# Designing a minibinder against a UPF0175 family protein

A tryptophan in a loop of the target stands out at this site, offering a binder both a broad aromatic ring and backbone atoms for hydrogen bonding. The target is a UPF0175 family protein from Lachnospiraceae, possibly a single domain of it, and the binder is a helical protein of 79 residues. Every structure and every change in binding described here is a prediction, not a measurement.

Target sequence: MSSKNIDIKISEDLVPYLYILKGGETVSDKLTLSAVVGLFTTKVITLEKAAELTGKSIWDFIDILKVYGIPWGEYEEDDMDMDDVFLSKLGEIMDEKN

Starting binder: SQGERVLDAAESLRDVLRDAYQGRASGREIQRALDRVIEELRKAAPEQRPEATELIAERLELKGPPFVKHAEELRERLQ

The two are predicted to dock like this:
Amino acid sequence: MSSKNIDIKISEDLVPYLYILKGGETVSDKLTLSAVVGLFTTKVITLEKAAELTGKSIWDFIDILKVYGIPWGEYEEDDMDMDDVFLSKLGEIMDEKN
Amino acid sequence: SQGERVLDAAESLRDVLRDAYQGRASGREIQRALDRVIEELRKAAPEQRPEATELIAERLELKGPPFVKHAEELRERLQ
Repeated sequence: MSSKNIDIKISEDLVPYLYILKGGETVSDKLTLSAVVGLFTTKVITLEKAAELTGKSIWDFIDILKVYGIPWGEYEEDDMDMDDVFLSKLGEIMDEKN
Repeated sequence: SQGERVLDAAESLRDVLRDAYQGRASGREIQRALDRVIEELRKAAPEQRPEATELIAERLELKGPPFVKHAEELRERLQ
């Protein structure tokens, strides 16, 4: 997999802001995280690939998205309807015993 | 009633999962809501528990790959 790093040039002006960024330990980690989040939010990569590229579990990456306030899914009318059906069915199961 | 507590826990799980999609809930908050569901199901009648467990696990799986692990945990802890 990605066992190699490359050297790249970035604007020195980014460095203070990378230090402020929550998540990551080193400037290199913070830059990788920023790039991956950018690729994720622009739909170039999936949630699963983003987690892989940052070396995180899916839920560790979702926790980072939460820290940044970045939505990663949609809760639409169809999801609401399916949840209503689910809760209604659960209620029937739990009511059978009385 | 015990059934009402199970429903309340399941409703809380639904709300936390919705918030998670929106970037407003953490994995830890999801785990807490799942733990409450499990706690209430353990108190439910043994006859209700298998069907309720499977219904909840299937709903989690339908929400997508991130929640497959939670579905597996639910089934394991309520065997």

The loop tryptophan is the target's W72. In the starting model, the binder's first helix runs from the target's L90 and F86 toward this loop. Its third helix lies along the target's M82 to M94, while its second and fourth meet another target tryptophan, W59.

Each variant carries one or two swaps in the binder and is compared with the template, meaning the best design so far. The template changes only when a variant improves on it.

## The target's Y75 and D83

What happens with R18->W, in the binder's first helix?

Result: The swap is computed to be unfavorable. Arginine rests against the target's Y75. Tryptophan keeps that contact and also reaches the target's M80, and the binder's R59 gains a salt bridge to the target's D79. These gains do not explain the outcome, though a flexible, charged side chain may suit the spot better than a rigid ring.

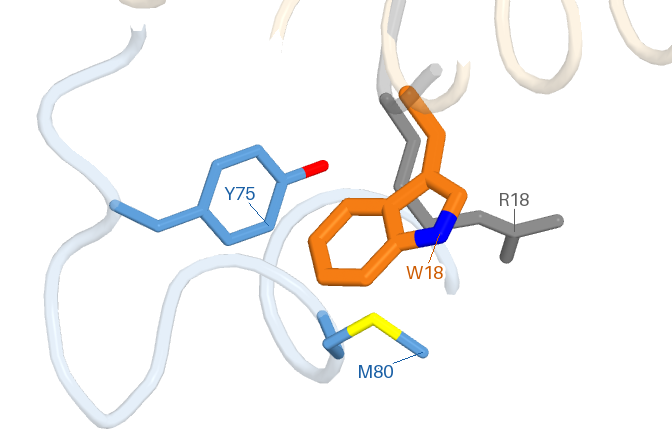
R18->W beside the target's Y75 and M80, with the old side chain gray, the new one orange and target residues blue. Here and below, any dashes link polar atoms that lie close in one sampled model; the text counts only contacts that most of the models share.

How does the first helix take R14->K together with A20->I?

Result: Computation finds the pair unfavorable. Lysine stays against the target's D83 but loses arginine's contact with L87. Isoleucine keeps alanine's backbone hydrogen bond to the target's W72 and adds side-chain contact with both target tryptophans. Elsewhere, the binder's E29 pairs with the target's K66, while the binder's P66 loses its hydrogen bond to the target's W59 and its contact with I62. Added bulk at position 20 may nudge the fourth helix aside, but this variant cannot separate the swaps.

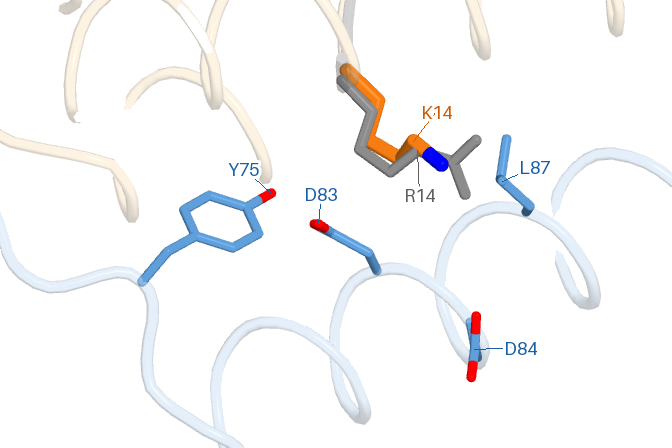
R14->K with the target's Y75, D83, D84 and L87.

What follows from Q22->L in the first helix and R59->W in the third?

Result: Together they are computed to be favorable, and both enter the template. Position 22 only grazes the target's I70 and P71, before and after. At position 59, arginine forms a salt bridge with the target's D83, hydrogen-bonds to the backbone of D79 and lies against M82 and F86. Tryptophan instead rests on D83 and F86 and hydrogen-bonds to D83. An indole plausibly suits a carboxylate next to an aromatic ring, since it offers an NH to one and a flat face to the other. Neither swap can be credited alone, however.

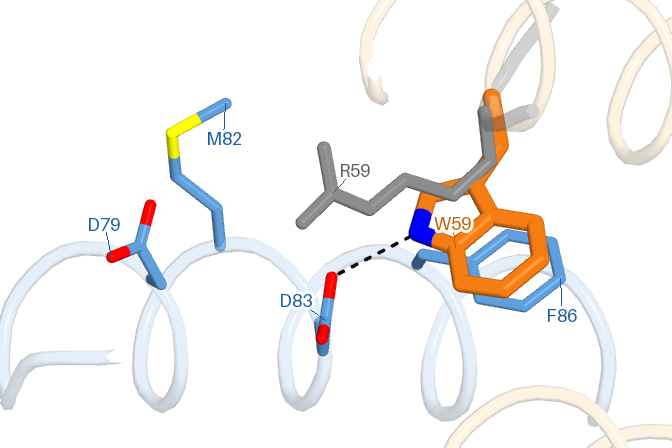
R59->W with the target's D79, M82, D83 and F86.

## The target's W72 and its surroundings

What does Y21->K do, near the end of the first helix?

Result: It is computed to be strongly unfavorable. Tyrosine lies against the target's W72 and G73 while its backbone hydrogen-bonds to theirs. With lysine, the binder has no reliably predicted position on the target. Lysine has the same backbone atoms, so the likely loss is the ring, which may shelter those bonds and hold them in register.

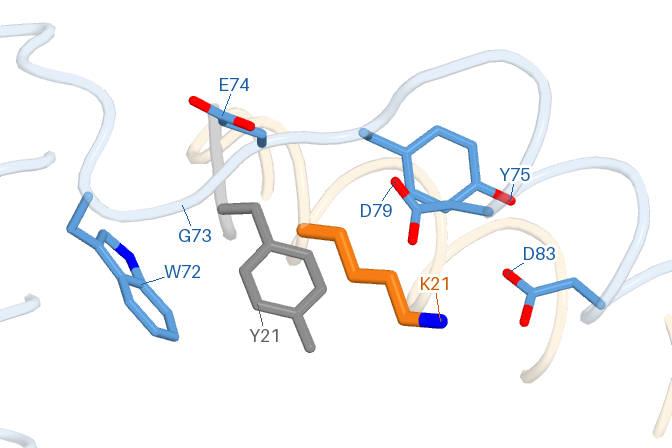
Y21->K laid onto the template's pose, with the target's W72, G73, E74 and Y75.

And P66->V, in the fourth helix?

Result: This swap is computed to be favorable and is carried forward. Proline touches the target's I58, W59 and W72 and makes a backbone hydrogen bond to W59. In this model, valine retains only the contacts with the two tryptophans, so added contacts are not the explanation. Its branched, nonpolar side chain may fit the rings better, or removing proline may relax the binder's backbone.

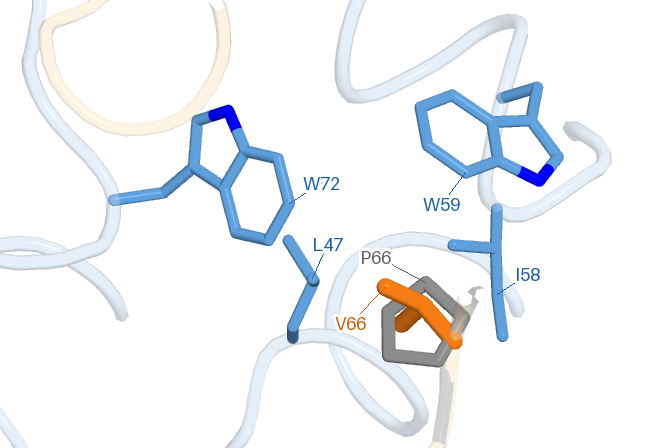
P66->V with the target's I58, W59 and W72.

What comes of combining Y21->H with L55->Q in the third helix?

Result: The pair is computed to be about neutral, so the template stays. Histidine reproduces tyrosine's backbone bonds and contacts with the target's W72 and G73, suggesting that a smaller aromatic ring can serve. Glutamine keeps leucine's contacts with the target's K89 and I93 but gives up F86 and L90, and the binder's V6 also leaves L90. Either those losses cost little or the two swaps offset each other.

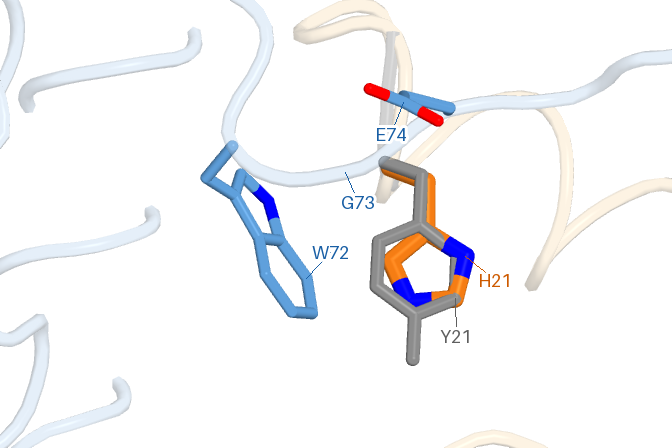
Y21->H with the target's W72, G73 and E74.

How does Y21->K fare now that the template contains V66?

Result: Again the computed effect is strongly unfavorable. Tyrosine's backbone pairing and ring contacts with the target's W72 and G73 give way to a complex that cannot be modelled with confidence. Since histidine preserved this arrangement, a flat ring seems to be what lysine lacks.

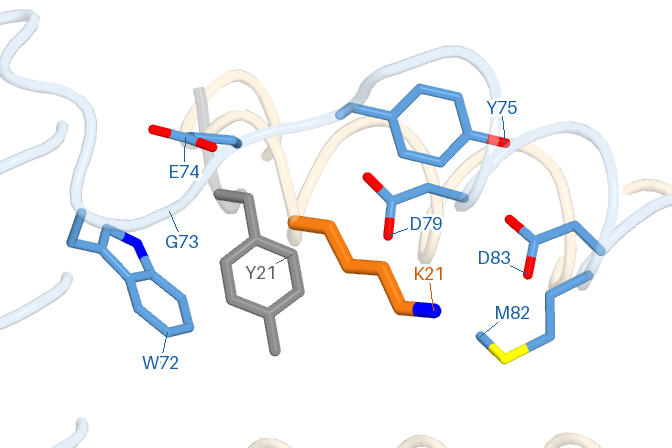
Y21->K laid onto the current template's pose, with the target's W72, G73, E74 and Y75.

What is the effect of R24->Y, in the loop after the first helix?

Result: The prediction is unfavorable. Both arginine and tyrosine merely brush the target's K66, so the contacts offer no explanation. A charged residue may simply be more comfortable than a ring in a loop at the edge of the interface.

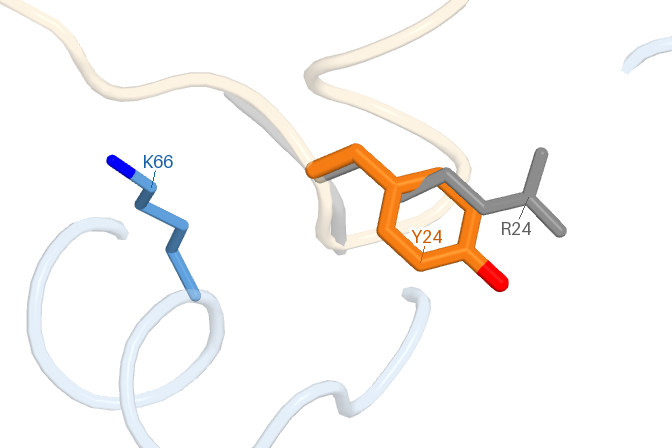
R24->Y near the target's K66.

## The binder's first helix and adjoining loop

Does E11->V alter predicted binding?

Result: It is computed to make little difference and is not kept. Glutamate only skims the target's L87 in the template, whereas valine settles against it. Meanwhile the binder's V6 loses contact with the target's L90, so one nonpolar contact may be traded for another.

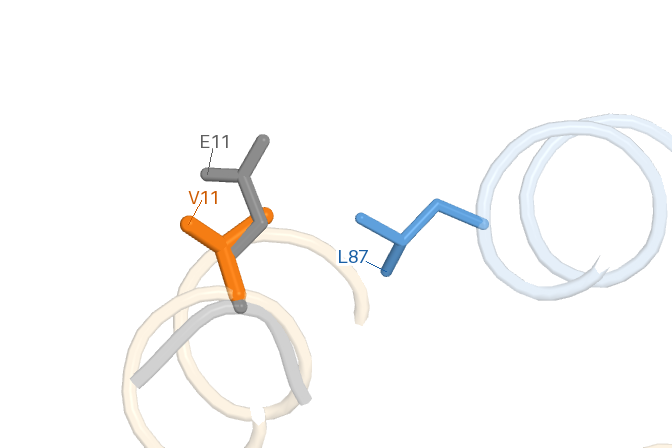
E11->V beside the target's L87.

What about R18->Q together with H70->Y in the fourth helix?

Result: This combination is computed to be strongly unfavorable. Glutamine still meets the target's Y75, and tyrosine, like histidine, meets the target's W59. The binder's K63 leaves the target's M82 and hydrogen-bonds to Y75, while the binder's A20 and Y21 gain contacts with the target's W72 and Y75, respectively. None of this accounts for so large a decline. Both replacements of R18 remove a positive charge facing an acidic stretch of the target, which may matter, but H70->Y could also be responsible.

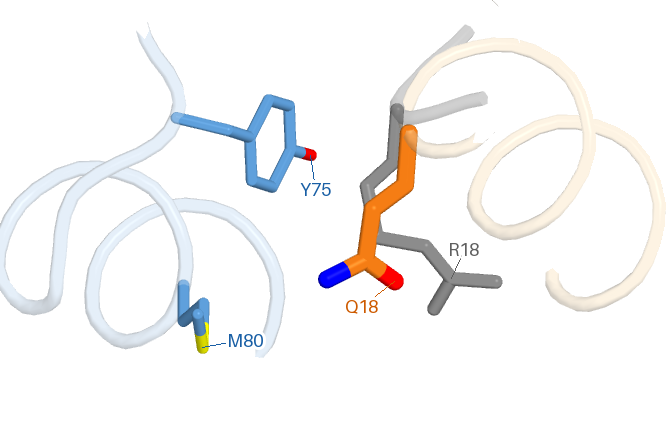
R18->Q with the target's Y75 and M80.

How does the binder's loop respond to A25->Q?

Result: Glutamine is computed to be unfavorable here. Alanine lightly touches the target's K66, and glutamine also skims I62. The binder's L7, R14 and A20 gain contacts, but its E29 loses the salt bridge to the target's K66, and its A10 and I56 both leave the target's F86. The longer side chain may shift the whole binder, at a cost to distant packing.

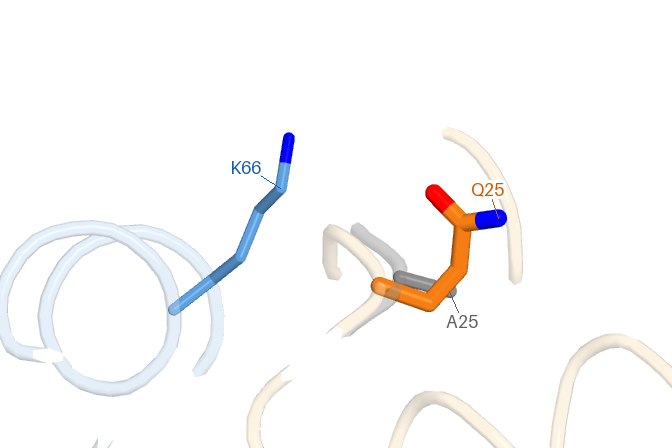
A25->Q near the target's K66.

What happens with L22->K, at the end of the first helix?

Result: The variant comes out unfavorable in the computation. Leucine has glancing contact with the target's P71, G73 and Y75, and lysine has equally light contact with G69, I70 and P71. The binder's L62 also gains contact with the target's M82. These changes settle little, but the nearby target residues offer lysine no opposite charge. A nonpolar preference would also fit the earlier variant containing Q22->L.

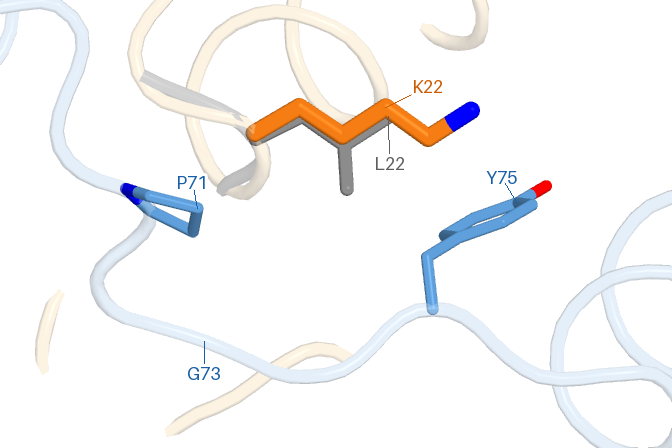
L22->K with the target's P71, G73 and Y75.

What if V6->T, early in the first helix, accompanies R24->Y?

Result: A strongly unfavorable change is computed. Valine touches the target's L90 and M94, while threonine keeps only M94. Position 24 remains marginally in contact with the target's K66. The binder's L7 gains the target's L87, but its A10 loses the target's F86 and its K63 loses M82. R24->Y alone does less harm on this template, so threonine probably adds to the cost. Other variants lose the L90 contact without penalty, which points instead to the hydroxyl placed in a nonpolar patch.

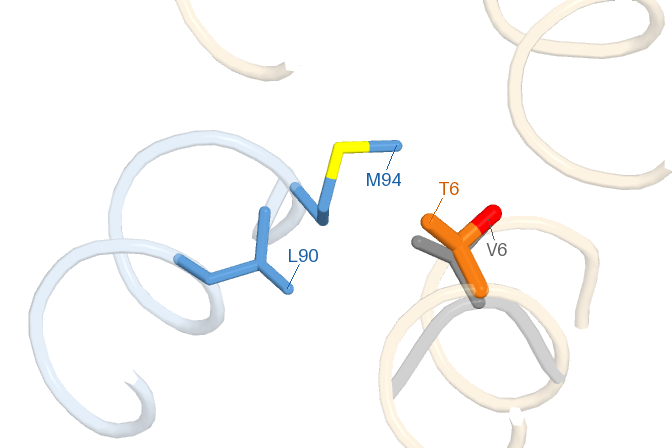
V6->T with the target's L90 and M94.

## Along the target's helices

What does A20->R do, in the first helix facing the target's tryptophans?

Result: It is computed to be highly unfavorable. Alanine makes a backbone hydrogen bond to the target's W72, whereas the arginine variant yields no trustworthy binding arrangement. Along with the isoleucine variant, this suggests that there is little room beside the target's W59, I62 and W72. Burying a charge there would probably add to the difficulty.

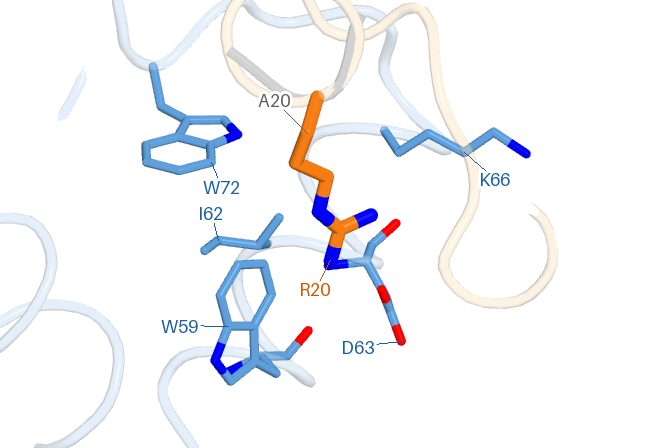
A20->R laid onto the template's pose, with the target's W59, I62, D63, K66 and W72.

What is the effect of E51->N, in the third helix?

Result: Computed binding is essentially unchanged, and the template stands. Asparagine keeps glutamate's contact with the target's I93 and removes a negative charge near the target's E96. The binder's E47 also reaches the target's N98. The repulsion is probably weak, perhaps because water screens it near the target's chain end.

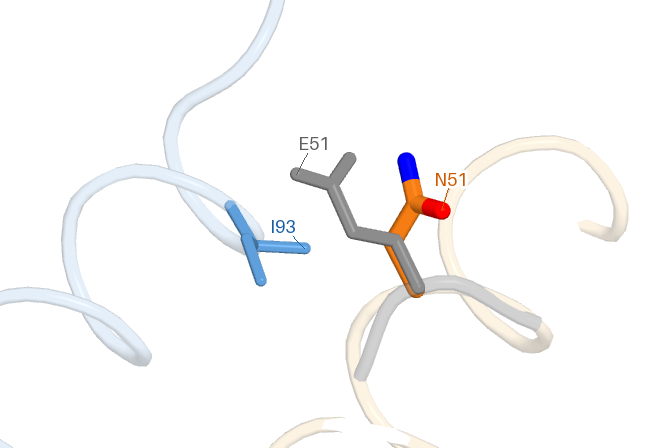
E51->N beside the target's I93.

And E51->K with L55->N, one helical turn apart?

Result: The pair is computed to be neither favorable nor unfavorable, and is set aside. Lysine stays against the target's I93 without forming a salt bridge to E96. Asparagine retains leucine's contacts with the target's F86 and I93 but loses K89 and L90. With the earlier variants, this suggests a forgiving face of the third helix, although position 55 is changed only in pairs.

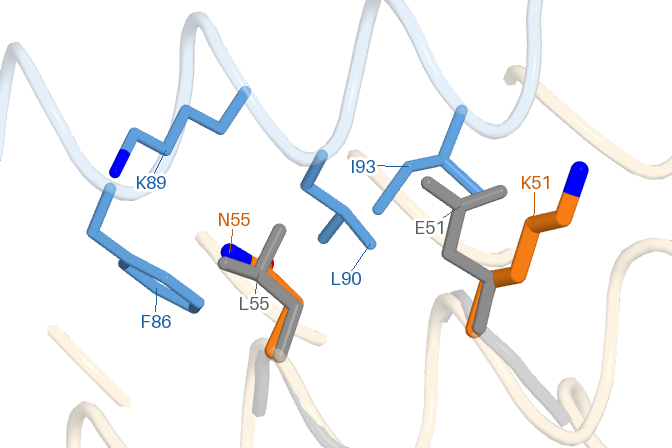
E51->K and L55->N with the target's F86, K89, L90 and I93.

What follows from A20->W combined with W59->R in the binder?

Result: The two are computed to be strongly unfavorable together. Tryptophan at position 20 keeps the backbone bond to the target's W72 and presses against its W59, I62 and W72. Arginine at position 59 replaces the indole's contacts with its original ones: a salt bridge to the target's D83, a hydrogen bond to the D79 backbone, and contact with M82 and F86. Crowding at position 20 fits every enlargement tried there, but losing the indole at position 59 may contribute too.

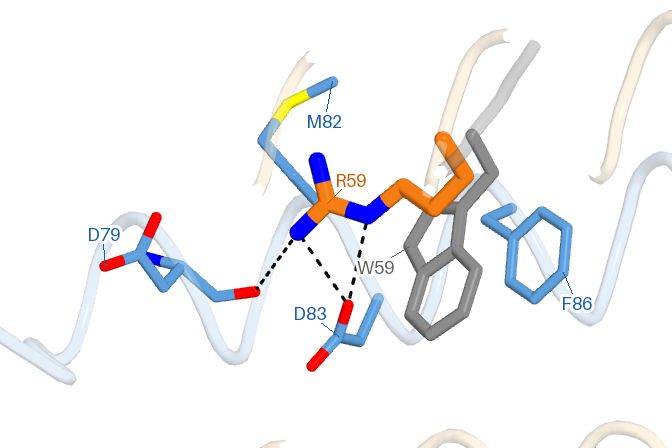
The binder's W59->R with the target's D79, M82, D83 and F86.

How does R28->P fare, near the start of the second helix?

Result: Proline is computed to be favorable and joins the template. Arginine has no consistent contact with the target, and proline only brushes its D63. The larger change is at the binder's S26, which now hydrogen-bonds to the target's D63 and rests against D63 and K66. Proline is often well suited to a helix's first turn, and here it may steady the preceding loop so that the serine is held in place.

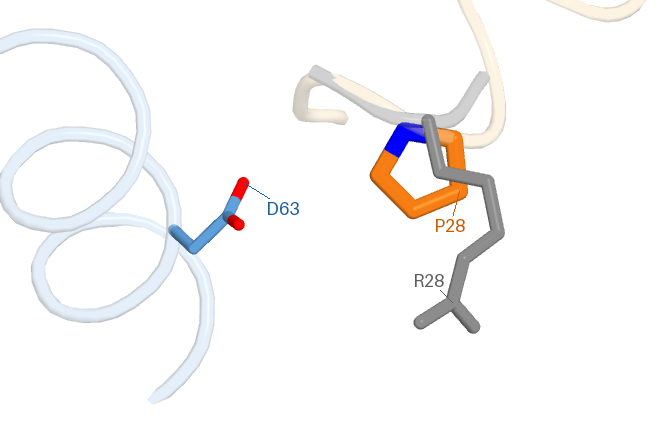
R28->P near the target's D63.

What does R14->K do by itself, in the first helix?

Result: The computed effect is about neutral, so arginine stays. Both side chains lie against the target's D83, and both are long and positive. This hints that A20->I was the costly half of the earlier pair, although arginine in that template also touched the target's L87.

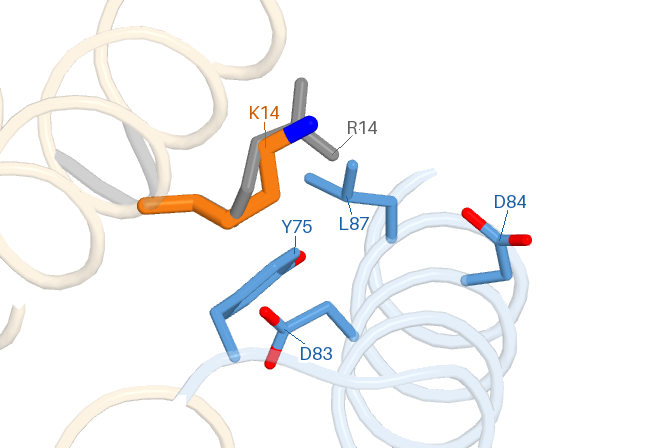
R14->K on the current template, with the target's Y75, D83, D84 and L87.

## The resulting complex

The best design overall carries Q22->L, R28->P, R59->W and P66->V. Its predicted binding is far better than that of the starting design, and its interface is modelled with confidence. In this model the binder's V66 also touches the target's I58 and makes the backbone hydrogen bond to its W59, so the earlier loss of those contacts is not a fixed property of valine.

Final binder: SQGERVLDAAESLRDVLRDAYLGRASGPEIQRALDRVIEELRKAAPEQRPEATELIAEWLELKGPVFVKHAEELRERLQ

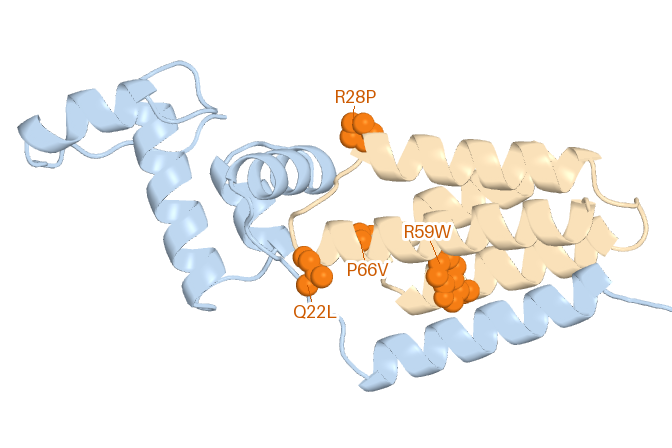
The whole final complex, with the target pale blue, the binder pale orange and the side chains that differ from the start as orange spheres.

## What this target wants from a binder

At the target's W72 and G73, the predictions favor backbone hydrogen bonds supported by a small residue at binder position 20 and an aromatic ring at 21. Beside the target's two tryptophans, they favor valine over proline at binder position 66, with the binder's I30, F67 and H70 also covering the target's W59. Near the target's D63, they favor proline at binder position 28, apparently to position the binder's S26.

Along the target's helix from M82 to M94, the favored design puts tryptophan at binder position 59 against D83 and F86, a choice whose gain is shared with leucine at 22. The binder's K63 forms a salt bridge with the target's D83, and its V6, L7, A10 and I56 cover the nonpolar surface. Binder positions 11 and 51, and probably 55, appear tolerant, and 14 accepts lysine as well as arginine.

The predictions argue against enlarging binder position 20, putting lysine at 21 or 22, tryptophan at 18, tyrosine at 24 or glutamine at 25, and probably against a polar residue at 6. Several unfavorable variants gain contacts, so how well a side chain fits appears to matter more than how much of the target it reaches.